Client: What is the target?

Consultant: It is an HPt domain-containing protein from Cyclobacteriaceae, possibly just one domain of it. The site is a helical surface spanning roughly residues 18 to 33 and 96 to 110.

Client: The target sequence is MFKYLDREKIFHFFEEEEMVSEMLGLILATNIRELKNLKSIYDSGDYERLRKTCHKSKPTMLYLGSTYLRDELEQVERNIPEKFEDLYPPFLDKIAELEAEIGDFLREISNE

The starting nanobody, numbered sequentially along its chain, is QVQLQESGGGLVQAGGSLRLSCAASGREGRILVQGWFRQAPGKEREFVAAVGGRSGSTYNADSVKGRFTISRDNAKNTVSLQMNSLKPEDTAVYYCAALVLPSGENNPKLYWGQGTQVTVSS

Folding the sequences together gives this model.
């Protein structure tokens, strides 16, 4: 049982098991990687890029079935720069959990 | 382990074309997607294009749609990026990347090449 992923929503958006696997892989390589790197952007002072990076990943949370993480990411985005350092670490912990769930789901699809 | 080697970078005038290639070697696990990221000076590494490991479906960033075409040679585990209508904004180090699902219970892992420089002059 997943805390953040929704199997039914994911298969609803994607037609085939192979496409699901490839899209989840792409999400790991792009969105998840970008979200794990937000602190680096924050430290550079480029807050506009930081906001855009957050904004880009909100639809992905919905495709995975997590309105909870989409809303959490929106709270991080809205509070750049003033509250970013307070809000980001607990969000990053949840992203690590999501990453582990994606890995588990990928193994489940491959091994059956 | 998976090892990735890029080639084909260089200097080109705006409006020109380049073709990048990435050869993958190694014998561990299944490649879910393989593709290209790029990093301009002072910026984060950003997604450019990817192709599905079995399906052959392609995925492109909006900034390069219609200009860049990714393709894969299944027999050689080689992925190529055809870059047309190049702009100075495309100047970056281009990295080949592969997301691999290893055998057993290991987590998916993202592998990177060493990068190849693409410079587009105005």
């Amino acid at each position: 049982m997943f805390k953040y992923l929704d199997r039914e929503k994911i298969f609803h958006f994607f037609e085939e098991e192979e496409m699901v696997s490839e899209m989840l892989g792409l999400i790991l390589a792009t969105n998840i990687r970008e979200l794990k790197n937000l602190k680096s952007i924050y430290d550079s002072g480029d807050y506009e890029r930081l906001r855009k990076t957050c904004h880009k990943s909100k639809p992905t949370m919905l495709y995975l079935g997590s309105t909870y993480l989409r809303d959490e990411l929106e709270q991080v985005e809205r509070n750049i720069p003033e509250k970013f350092e307070d809000l980001y670490p607990p969000f990053l912990d949840k992203i690590a959990e999501l990453e582990a769930e994606i890995g588990d789901f990928l193994r489940e699809i491959s091994n059956e | 382990q998976v090892q990735l080697q890029e080639s084909g970078g260089g200097l080109v005038q705006a409006g020109g074309s380049l073709r990048l290639s990435c050869a993958a070697s190694g014998r561990e696990g299944r490649i879910l997607v393989q593709g290209w990221f790029r990093q301009a000076p002072g910026k984060e590494r950003e997604f450019v294009a990817a192709v599905g490991g079995r399906s052959g479906s392609t995925y492109n960033a909006d900034s390069v749609k219609g200009r860049f075409t990714i393709s894969r040679d299944n027999a050689k585990n080689t992925v190529s990026l055809q870059m047309n209508s190049l702009k100075p904004e495309d100047t970056a180090v281009y990295y080949c990347a592969a997301l691999v699902l290893p055998s057993g219970e290991n987590n998916p892992k993202l592998y990177w090449g060493q990068g190849t420089q693409v410079t587009v002059s105005s």

How should I read the results?

Consultant: Every structure and binding change here is a computational prediction rather than an observation. Each candidate is compared with the template, the best design so far.

Client: What does G52Y/Y59K do in CDR2?

Consultant: It is expected to reduce affinity sharply. In the template, Gly52 grazes the target's Glu22, and Tyr59 rests on its Met23 and Leu26. The candidate has no reliable binding pose. Crowding at 52 or loss of the ring at 59 could be responsible.

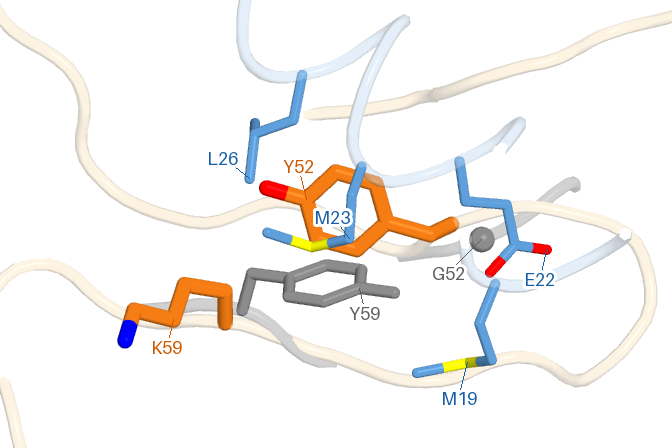
G52Y/Y59K overlaid on the template's pose near target Met19, Glu22, Met23 and Leu26, with old side chains gray, new ones orange and target residues blue. In every panel, a dashed line is a polar contact in that particular model; the text follows the consensus of the predictions, so the two can differ.

Client: And N106K/N107Y in CDR3?

Consultant: Predicted affinity hardly moves. Lys106 forms a salt bridge with the target's Asp104, while Tyr107 trades a hydrogen bond to target Arg107 for packing on target Glu99, Ala100 and Gly103. The binder's Leu32 and Leu101 both leave target Leu106, so gains and losses may cancel.

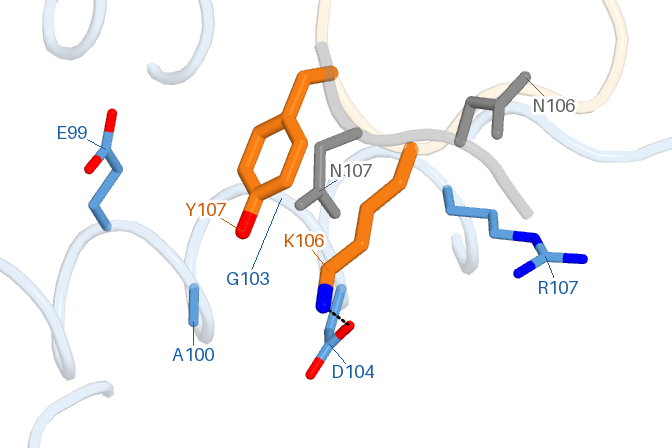
N106K/N107Y with target Glu99, Ala100, Gly103, Asp104 and Arg107.

Client: How about S55R/L99A?

Consultant: A large drop in affinity is expected, and the model cannot place this candidate dependably. The template's Ser55 hydrogen-bonds to target Glu22, and its Leu99, in CDR3, covers target Gly25 and Leu28. Arginine may be too bulky despite the acidic surroundings, or alanine too short.

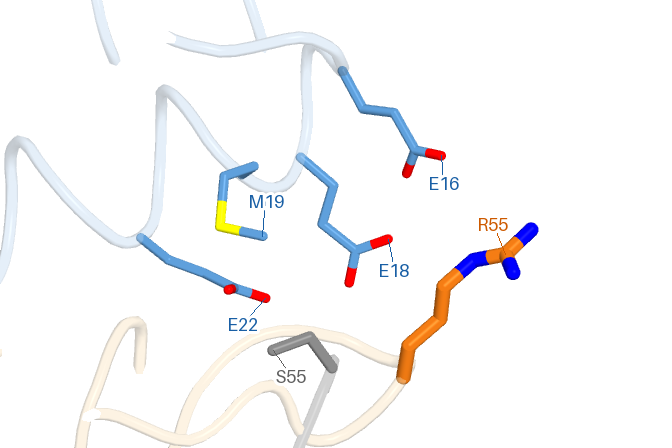
S55R beside target Glu16, Glu18, Met19 and Glu22.

Client: What happens with Y59I/G104N?

Consultant: The pair is expected to reduce affinity greatly, leaving no trustworthy pose. Isoleucine may fit target Met23 and Leu26 less well than tyrosine's flat ring. Gly104 only brushes target Arg107 and Asn111, though replacing it could also constrain CDR3.

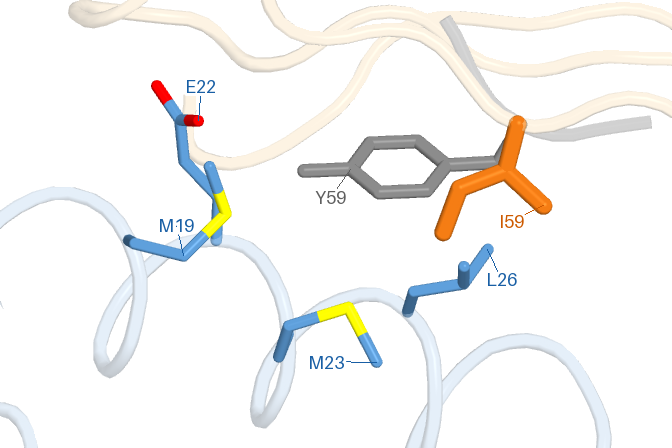
Y59I beside target Met19, Glu22, Met23 and Leu26.

Client: What about N106G?

Consultant: This mutation is expected to enhance affinity greatly, and it enters the template. Asn106 scarcely reaches target Arg107, whereas Gly106 hydrogen-bonds to it through the backbone. Glycine's flexibility plausibly lets the loop settle closer. The binder's Asn107 and Glu44 each lose a hydrogen bond, but its Val33, Glu44 and Leu99 gain packing on target Gly25, Arg49 and Ala29, respectively.

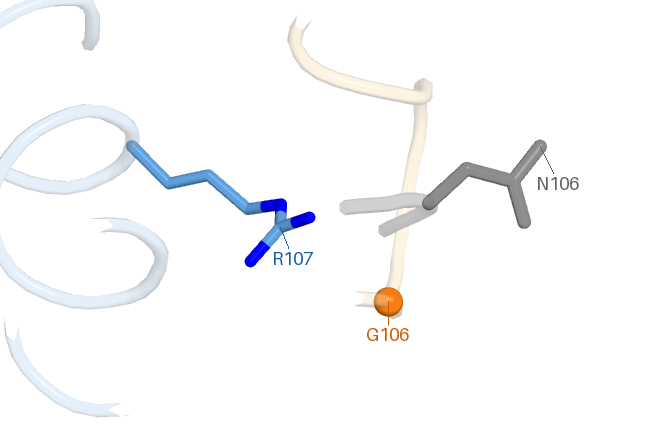
N106G with target Arg107.

Client: How does R54N/L99E fare?

Consultant: It is expected to enhance affinity, so both mutations carry forward. In CDR2, Arg54 merely lies against target Glu18, while the shorter Asn54 hydrogen-bonds to it. The binder's new Glu99 gives up target Ala29 but still packs on Gly25 and Leu28, presumably through its carbon stem. Neither mutation can take the credit alone.

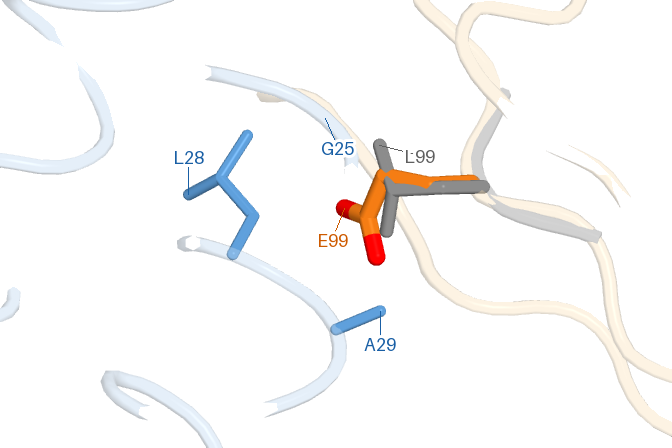
L99E with target Gly25, Leu28 and Ala29.

Client: What does S55N/P102D bring?

Consultant: A steep loss of predicted affinity, with no convincing pose. In the template, Ser55 hydrogen-bonds to target Glu22, and the backbone of Pro102, in CDR3, to target Arg107. Asparagine might disturb the first loop, or removing proline might loosen the second.

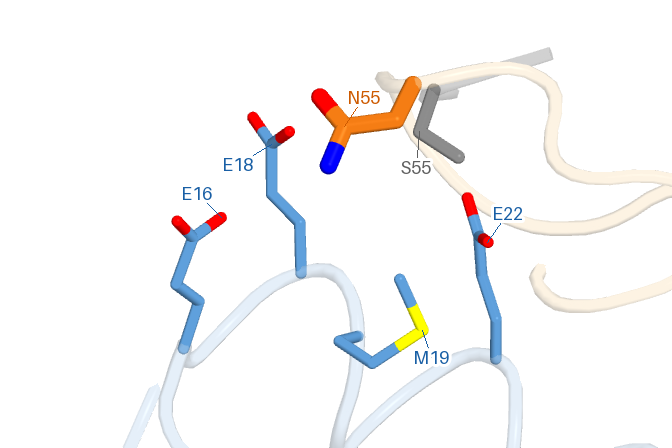
S55N overlaid on the template's pose near target Glu16, Glu18, Met19 and Glu22.

Client: And N54Q?

Consultant: Affinity is expected to stay about level. The longer glutamine loses the hydrogen bond to target Glu18 and only skims Glu22. That bond therefore seems dispensable, which cautions against crediting it for the earlier gain.

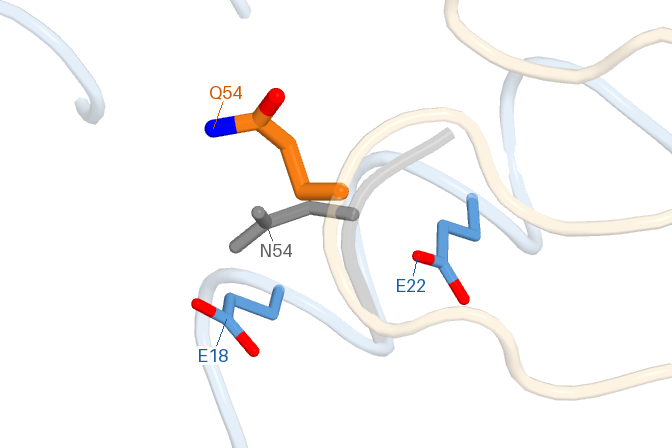
N54Q with target Glu18 and Glu22.

Client: What comes of S55V/Y59F?

Consultant: The pair is expected to enhance affinity and becomes part of the template. Val55 gives up serine's side-chain hydrogen bond to target Glu22, keeps the backbone one and packs on Glu18. Phe59 likewise sheds a hydrogen bond to Glu22 while staying on target Met23 and Leu26. The binder's Gly53 and Asn54 gain backbone bonds to Glu22, so removing two hydroxyls may let the loop itself cradle that carboxylate.

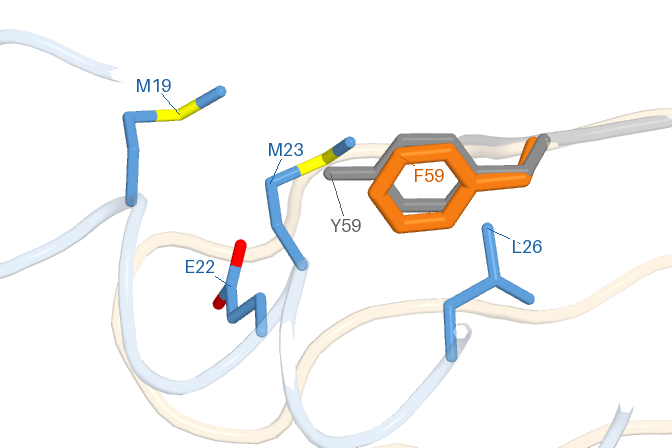
Y59F with target Met19, Glu22, Met23 and Leu26.

Client: What about F59L?

Consultant: It is expected to reduce affinity. Leucine keeps target Leu26 but loses Met23, suggesting that a ring spans this patch better. Although the binder's Val55 picks up target Met19, its Gly53 and Glu105 lose backbone bonds to target Glu22 and Arg107, respectively.

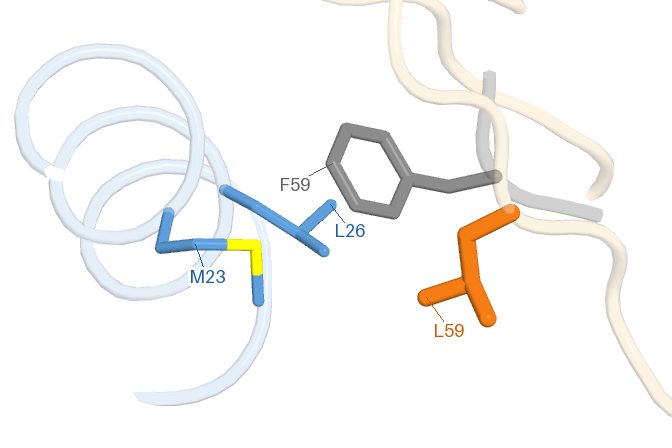
F59L with target Met23 and Leu26.

Client: How does G56R/P108R turn out?

Consultant: Predicted affinity falls heavily, and no credible pose emerges. The template's Gly56 offers its backbone to target Glu22, and Pro108, in CDR3, nestles against target Leu28 and Gly103. A long, charged arginine could disrupt either close fit.

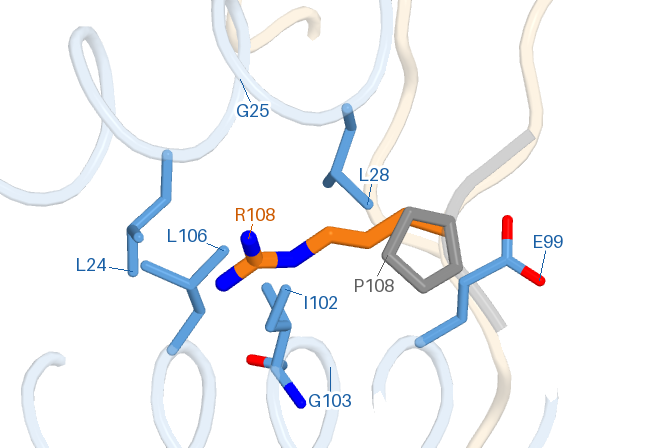
P108R overlaid on the template's pose near target Gly25, Leu28, Glu99, Gly103 and Leu106.

Client: And N54T/N107K?

Consultant: These are expected to leave affinity essentially unchanged. Thr54 preserves asparagine's hydrogen bonds to target Glu18 and Glu22, and swaps packing on Glu22 for another bond. Lys107 forms a salt bridge with target Glu99 but leaves Ala100. Such polar pairings may barely repay the cost of displacing water.

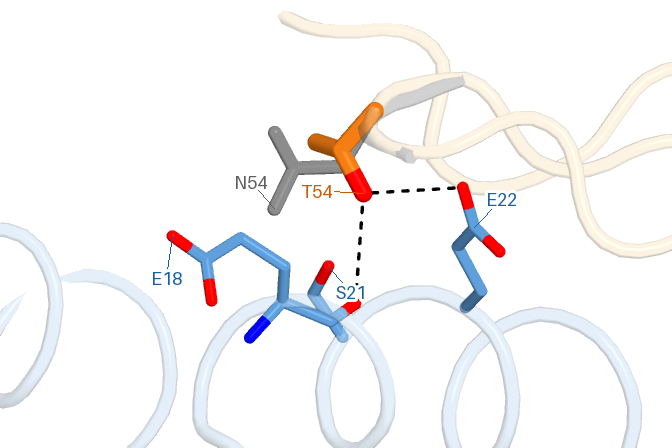
N54T with target Glu18, Ser21 and Glu22.

Client: What is the effect of G52P/S57D?

Consultant: They are expected to reduce affinity substantially. Pro52 presses on target Glu22, which glycine only grazes. Ser57 bonds to Glu22 through backbone and side chain, whereas Asp57 holds no lasting contact. The binder's Val33, Asn54 and Val55 also lose packing. Repulsion between the two carboxylates is plausible, though proline may distort the loop too.

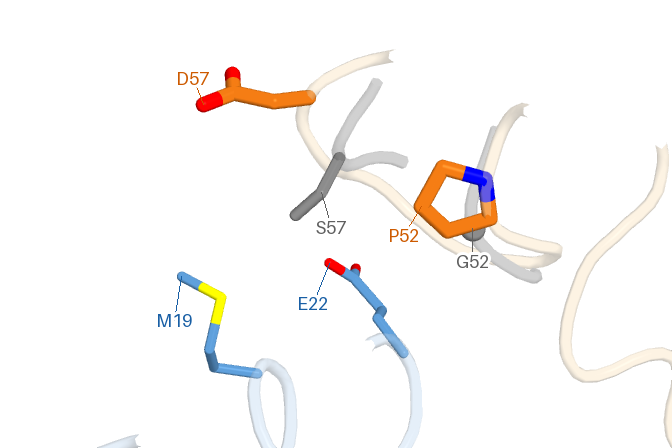
G52P/S57D with target Met19 and Glu22.

Client: What about P102Y?

Consultant: Little change in affinity is expected. Tyr102 makes no stable contact, the backbone bonds from binder positions 102 and 104 to target Arg107 disappear, and Leu101 loses some packing. The contacts do not explain why this costs so little.

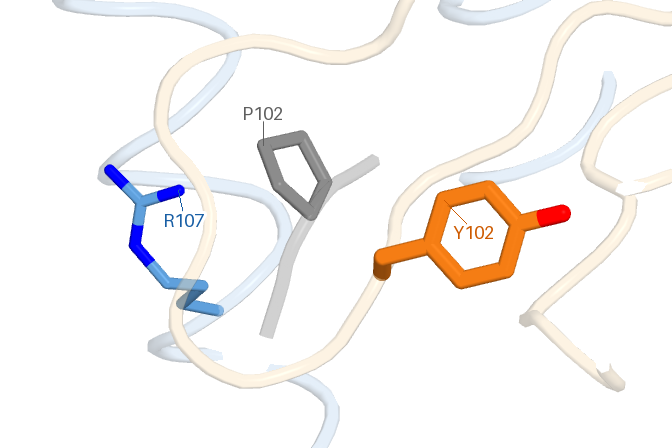
P102Y with target Arg107.

Client: How does L32I/L101I do?

Consultant: The swaps are expected to reduce affinity. In CDR1, Ile32 retains target Gly25 but loses Leu106. In CDR3, Ile101 keeps leucine's contacts with target Gly103, Leu106 and Arg107. The binder's Val33, Glu99 and Glu105 each lose a contact too, so branching nearer the backbone may unsettle the fit.

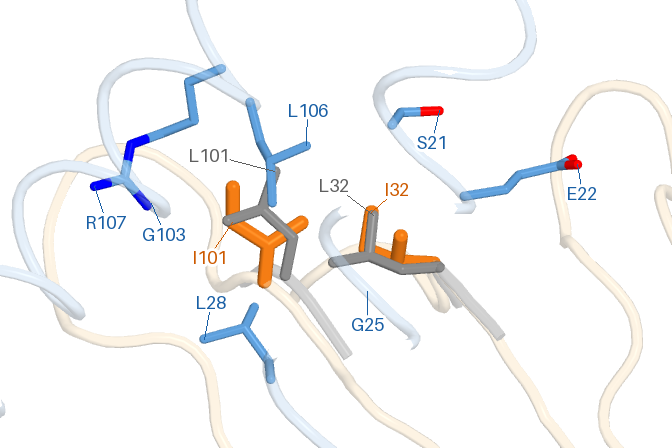
L32I/L101I with target Gly25, Leu28, Gly103, Leu106 and Arg107.

Client: And F59H/G104H?

Consultant: Affinity is expected to hold roughly steady. His59 covers both target Met23 and Leu26, as phenylalanine does, supporting the value of a flat ring. The binder's His104 and Glu105 lose backbone bonds to target Arg107, perhaps offset by Val55 gaining contact with target Met19 and Glu22.

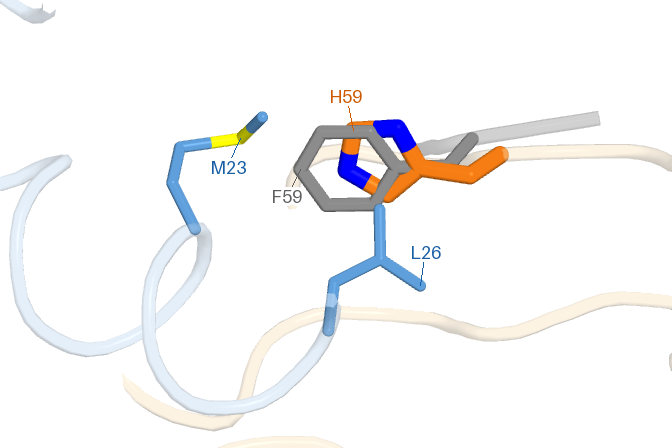
F59H with target Met23 and Leu26.

Client: Which design comes out best overall?

Consultant: The one carrying R54N/S55V/Y59F/L99E/N106G. It has a confidently modelled interface and is expected to enhance affinity greatly over the start.

Its sequence is QVQLQESGGGLVQAGGSLRLSCAASGREGRILVQGWFRQAPGKEREFVAAVGGNVGSTFNADSVKGRFTISRDNAKNTVSLQMNSLKPEDTAVYYCAAEVLPSGEGNPKLYWGQGTQVTVSS

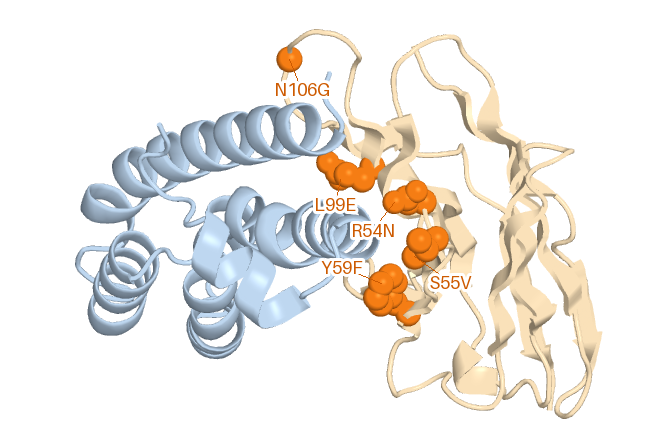
The final complex, with the target pale blue, the binder pale orange and side chains that differ from the start as orange spheres.

Client: So what does this target want from a binder?

Consultant: The predictions favor loops that bring their backbones to two charged target residues. CDR2 positions 53 to 57 surround Glu22, with compact valine at 55, glycine at 56 and serine at 57. CDR3 gathers around Arg107, where glycine at binder position 106 gives the clearest single gain.

Nonpolar packing supports both loops. The predictions favor an aromatic ring at 59 over target Met23 and Leu26, leucines at 32 and 101 against target Leu106, and proline at 108 against target Leu28. Framework Phe47 and Trp112 rest on target Leu26 and Arg33, respectively. Binder positions 54, 102 and 107 are more forgiving, and candidates with added salt bridges show no net predicted gain.

They argue against leucine at 59 and, less certainly because these mutations come in pairs, against replacing Gly52, putting bulkier residues at 55, 56 or 108, placing an acid at 57, or using isoleucine at 32 and 101.